Client: A loop tryptophan sits in the site on my target, a LysR substrate-binding domain-containing protein from Vibrio parahaemolyticus.

The target is: MHYFPLNLNKNLVQRKVGKDMSVMVCRKDHPINNESISLETIASYPLAIHLQKHWNERQDKLSRLLLSHGIDFKVKLKTTHINVIINAVETTDLLFPCSIYIAEQLGEKFSYITSSDEVFLPLQEKEFGFIYDKAYKNDPMIVWLHSTI

My starting 72-residue minibinder is: LRLSPLELLEELAEEFLERLEDREDGLAVGLADGPPNASVPDGVDWDSGELLEYYDEDQDSIIFVVSKPPPQ

Consultant: That is target Trp55. Every structure and outcome here is predicted, with no binding measured. Each round's binder substitutions are judged against the incumbent, the best design so far.

Client: Suppose Y55Q/I62Y goes into the binder. What happens to binding?

Consultant: It probably weakens. Binder strand residues Tyr55 and Ile62 both rest against target Arg58. The variant cannot be placed reliably, so its contacts are unknown.

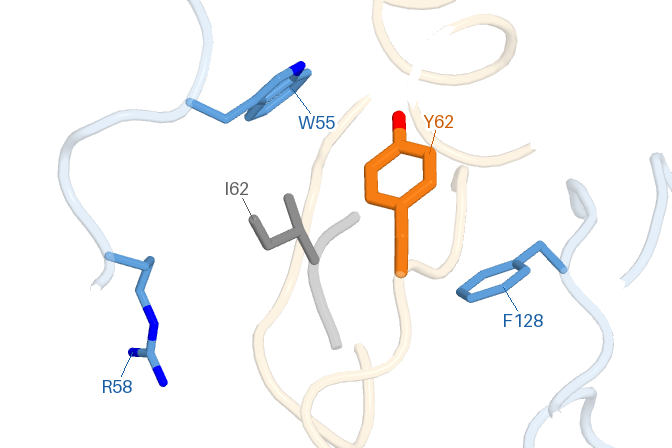
I62Y, old side chain gray and new orange, with target Trp55, Arg58 and Phe128 in blue. Only one of the repeated predictions is pictured each time, with dashes for its possible hydrogen bonds; some don't hold up in repeat predictions, and the text doesn't count them.

Client: Does G34D/D60Y strengthen the binder's hold?

Consultant: No, predicted binding weakens, and the pose is uncertain. Binder Gly34 pairs backbones with target Glu127, while binder Asp60 forms a salt bridge to target Arg64 that neutral tyrosine cannot make.

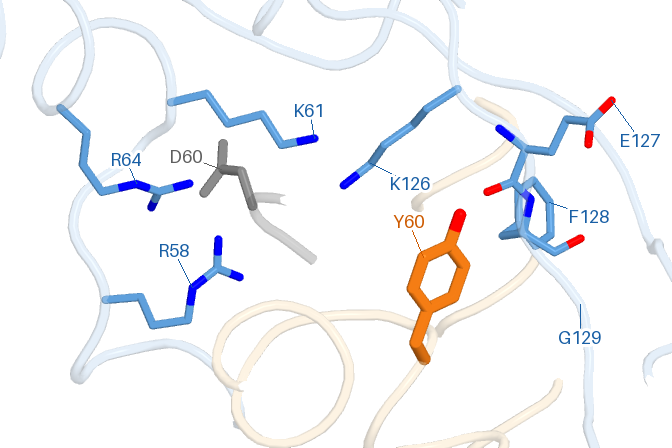
D60Y overlaid on the earlier pose, with target Lys61, Arg64 and Lys126.

Client: How does P5D/L20V alter recognition?

Consultant: Predicted recognition worsens, with no dependable pose. On the binder's helix, Pro5 meets target Asp20, Tyr101 and Phe128, and Leu20 meets target Met141. The new aspartate may repel Asp20.

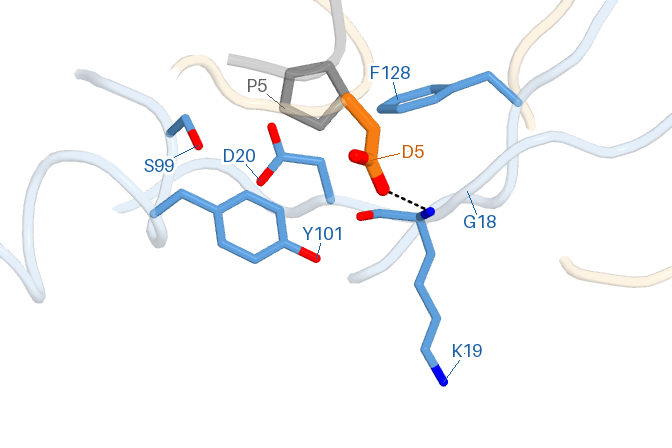
P5D with target Asp20, Tyr101 and Phe128.

Client: Is V40M/Y55D harmful or helpful?

Consultant: Harmful, the model suggests, and placement is unclear. Binder loop residue Val40 has no consistent partner, but replacing Tyr55 again removes a ring from beside target Arg58, which may matter.

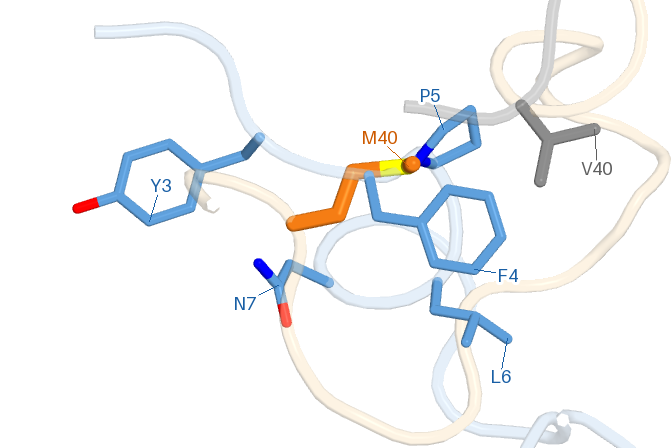
V40M overlaid on the earlier pose, with target Phe4 and Leu6.

Client: Would L1I/R23Y hurt how the binder sticks?

Consultant: Yes, it is predicted to hurt, leaving the pose unresolved. In the binder's loops, Leu1 touches target Ile82, Gln105 and Leu106, and Arg23 pairs with target Asp139 through a charge tyrosine lacks.

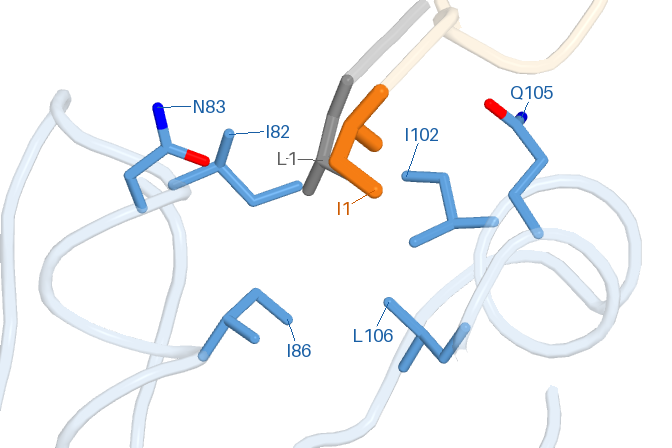
L1I with target Ile82, Gln105 and Leu106.

Client: Suppose the binder carries P36E/A38V. What follows?

Consultant: Weaker binding is expected. Binder loop residue Pro36 lies against target Gln14 and Lys16, while Ala38 only grazes the target. Losing proline may loosen the loop, though no trustworthy pose shows it.

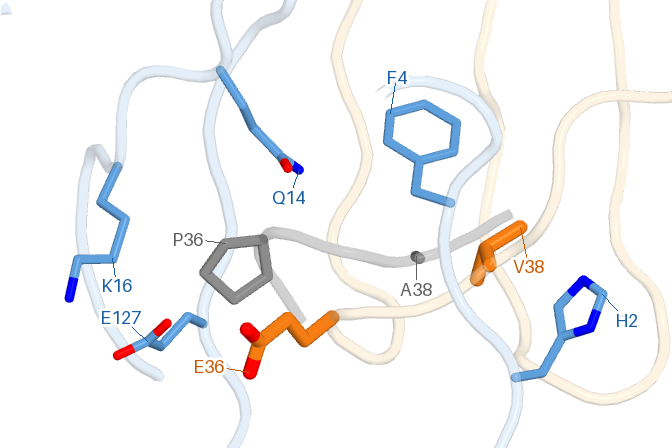
P36E/A38V overlaid on the earlier pose, with target Gln14 and Lys16.

Client: Does E14D/G30D tighten the grip?

Consultant: No, the modelled grip weakens, with no settled pose. Binder helix residue Glu14 lacks a steady partner, while Gly30 pairs backbones with target Ile131. Aspartate may suit that strand pairing poorly.

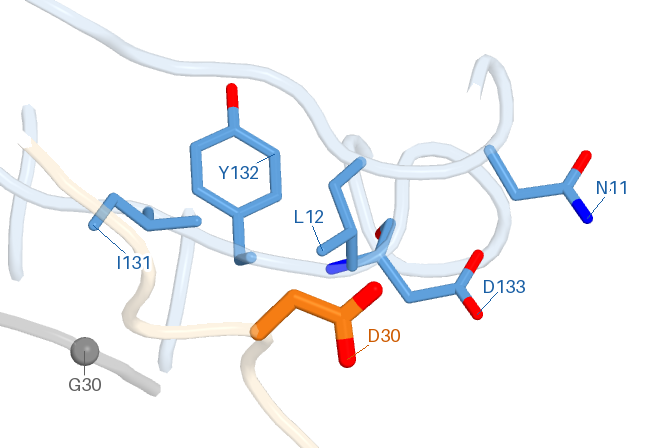
G30D overlaid on the earlier pose, with target Leu12 and Ile131.

Client: What does L6I/L31E do to recognition?

Consultant: It worsens in the prediction, and the arrangement is doubtful. Binder Leu6 only brushes target Gln52, but binder Leu31 leans on target Phe130, a nonpolar neighbour probably unsuited to glutamate.

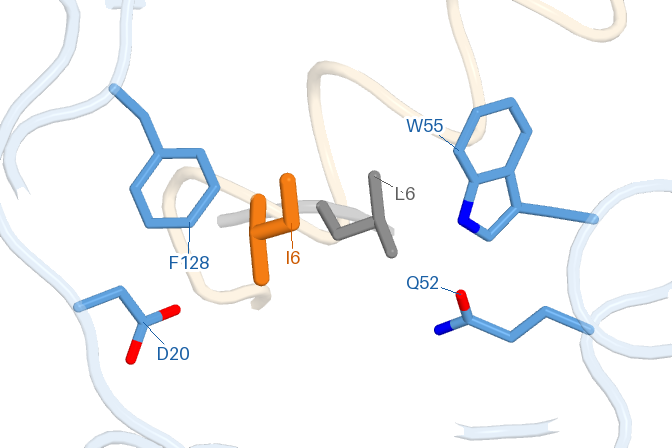
L6I with target Gln52, Trp55 and Phe128.

Client: Is R23F/P36F helpful or harmful?

Consultant: Harmful, by prediction. The binder gives up the charge facing target Asp139 and the proline beside target Gln14. Either could matter, and the new contacts cannot be established.

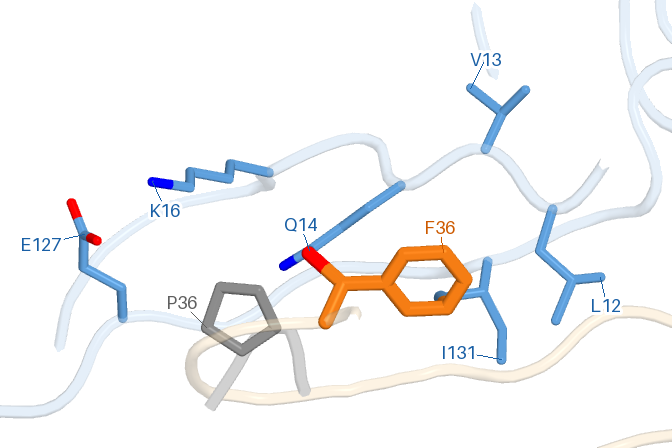
P36F with target Gln14, Lys16 and Glu127.

Client: Would L27F/N37M hurt binding?

Consultant: No, it is predicted to help greatly, and becomes the incumbent. Binder strand residue Leu27 touches target Tyr136 and Met141; Phe27 reaches Tyr136, Asp139 and Ile142. Elsewhere, binder Trp46 and Ile63 gain contacts. Position 37 has no steady partner before or after, so the broader ring is the likelier cause, though it is not isolated.

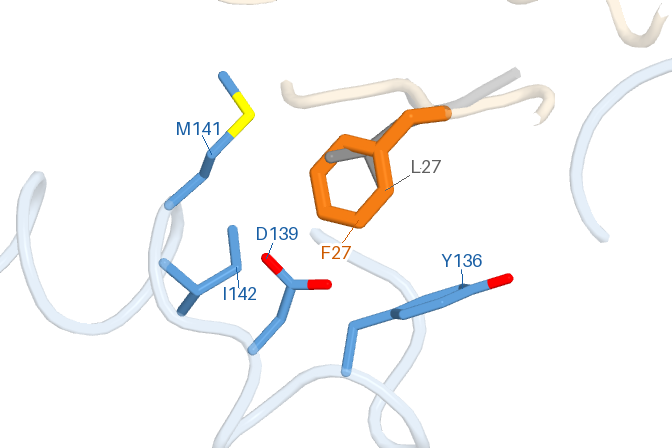
L27F with target Tyr136, Asp139, Met141 and Ile142.

Client: Suppose F16V/D33Y is added. How does binding respond?

Consultant: A large improvement is predicted, making this the incumbent. Binder strand residue Asp33 hardly reaches the target, whereas Tyr33 hydrogen-bonds to target Asp20 and nestles against Trp55, Lys126 and Phe128. A ring with a hydroxyl plausibly suits that mixed patch. On the binder's helix, the smaller Val16 keeps target Met141 and Leu145 but loses Ile142 and Trp144. Their separate contributions are unknown.

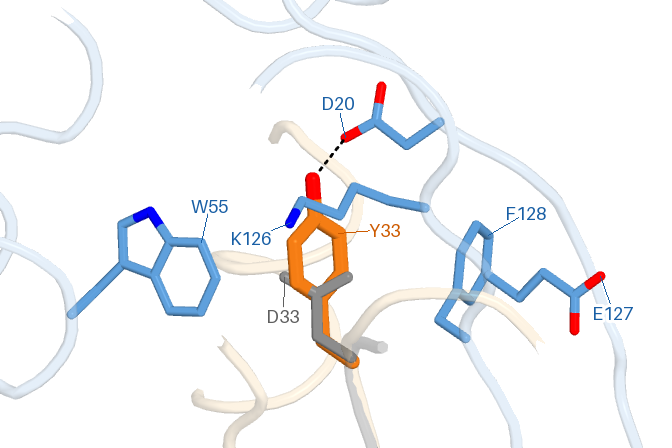
D33Y with target Asp20, Trp55, Lys126 and Phe128.

Client: Does E7D/A32L strengthen the hold?

Consultant: No, predicted binding stays roughly level, so the incumbent stands. Binder position 7 skims the target with either acid. Binder Leu32 keeps the backbone bond to target Gly129 and gains Ile131, which binder Ile63 loses, perhaps an even trade.

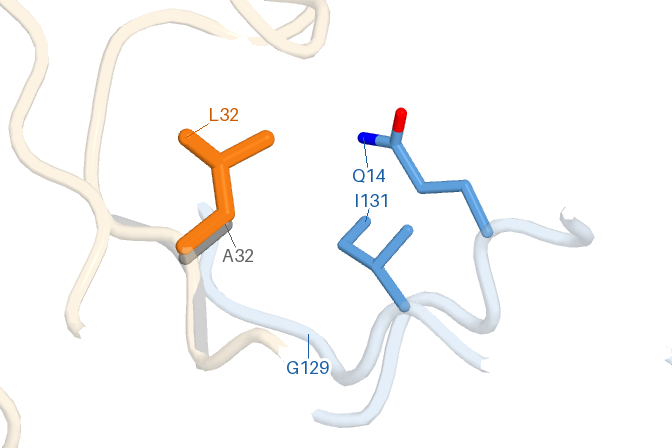
A32L with target Gln14, Gly129 and Ile131.

Client: How does P5V/G30V change recognition?

Consultant: Predicted recognition worsens sharply. Binder Val5 retains proline's partners. Binder Val30 keeps its backbone bond and now presses on target Ile131, but binder Trp46 and Ile63 both lose that residue. The added side chain may crowd them out, although losing proline could also contribute.

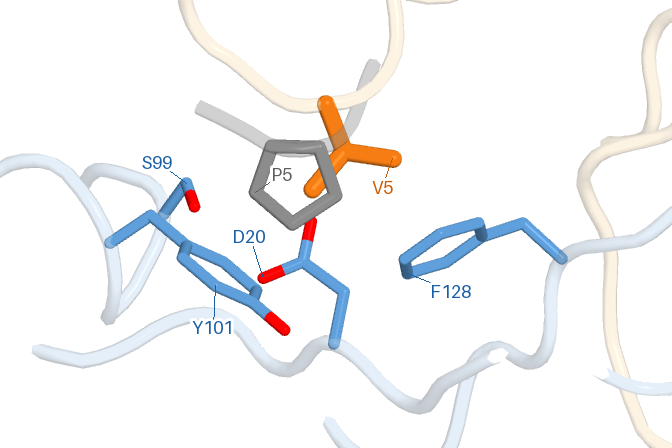
P5V with target Asp20, Tyr101 and Phe128.

Client: Is A32S/A38P harmful or helpful?

Consultant: Neither, in the model, so it is not kept. Binder Ser32 adds a hydrogen bond to target Gly129's backbone, and binder Pro38's backbone bonds to target Gln14. Binder Tyr33 loses target Phe128, possibly offsetting those gains.

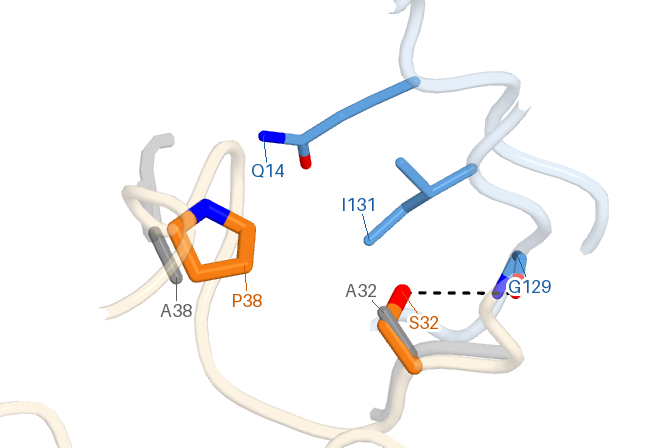
A32S/A38P with target Gln14, Gly129 and Ile131.

Client: Would G30F/E53H hurt how it sticks?

Consultant: Yes, it is expected to. Binder Phe30 adds packing against target Ile131, and binder His53 adds a hydrogen bond to target His54. However, binder Val29 loses target Tyr132 and Ile142, and binder Tyr33 loses target Phe128. Bulk at position 30 may disturb the strand.

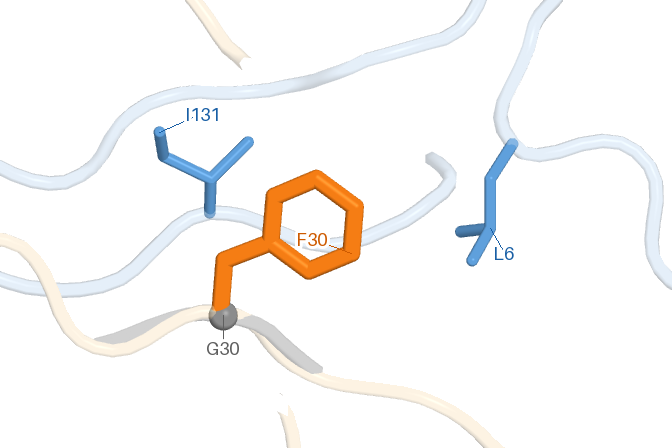
G30F with target Leu6 and Ile131.

Client: Suppose S4A/E53K is introduced. What happens?

Consultant: Little change is predicted, and the incumbent stays. Binder loop position 4 touches target Ile102 either way. Binder Lys53 keeps target His54 and adds a hydrogen bond, suggesting this strand position needs no negative charge.

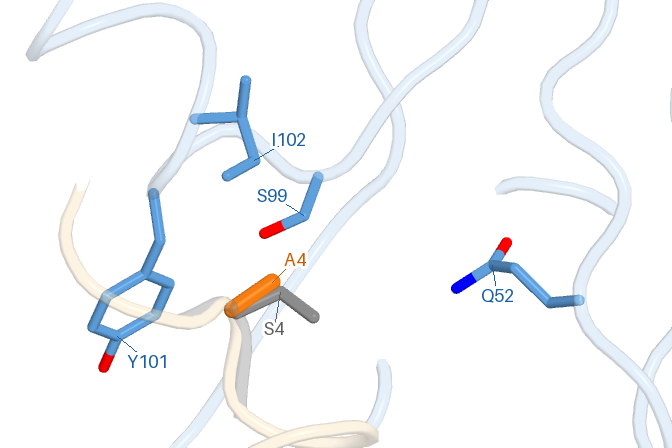
S4A with target Tyr101 and Ile102.

Client: Does E53R/E57I strengthen binding?

Consultant: No, computed binding weakens. Binder Arg53 loses target His54, and isoleucine removes the salt bridge between binder loop residue Glu57 and target Arg58. Either loss may explain it.

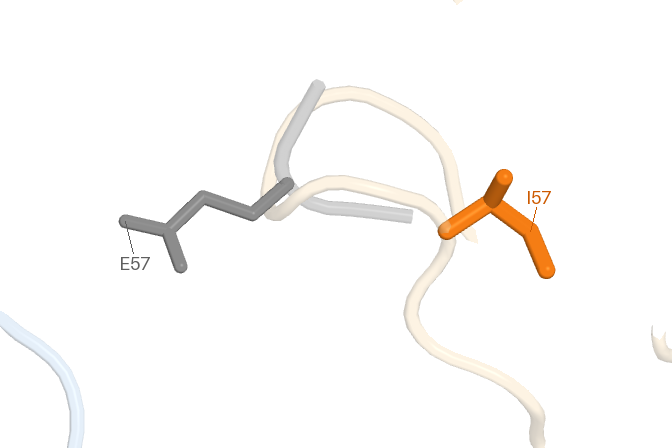
E57I with the old binder overlaid on the new pose and no target residue near enough to draw.

Client: Which design ranks best overall?

Consultant: The one carrying F16V/L27F/D33Y/N37M, far above the start and with a confidently predicted interface.

Its sequence is: LRLSPLELLEELAEEVLERLEDREDGFAVGLAYGPPMASVPDGVDWDSGELLEYYDEDQDSIIFVVSKPPPQ

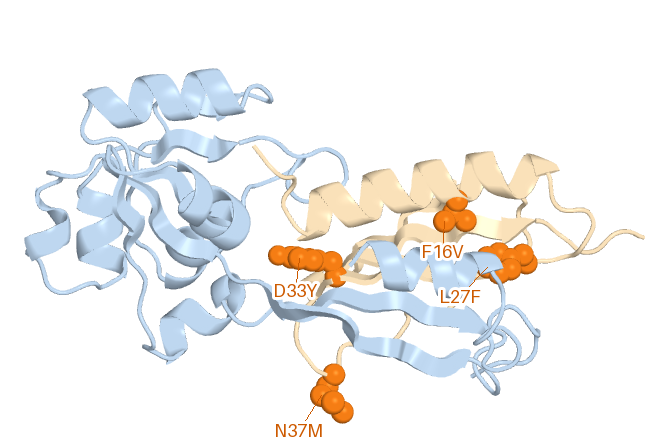
The final complex, target pale blue and binder pale orange, with F16V/L27F/D33Y/N37M as orange spheres.

Client: What does this target want from a binder?

Consultant: The predictions favor a binder strand whose positions 30, 32 and 34 pair backbones with target Ile131, Gly129 and Glu127. They favor aromatics along it: phenylalanine at 27 beside target Tyr136, and tyrosine at 33 reaching target Asp20 and Trp55. Nonpolar binder residues Pro5, Leu12, Val16, Leu20 and Leu31 cover target Phe128, Phe130 and the Met141 helix. Binder Arg23 complements target Asp139, while binder Glu57 and Asp60 complement target Arg58 and Arg64.

Binder positions 4, 7, 32 and 38 appear tolerant. The predictions argue against replacing Gly30, removing those salt bridges, or putting acids at binder positions 5, 31 and 55, though each lesson is inferred from paired substitutions.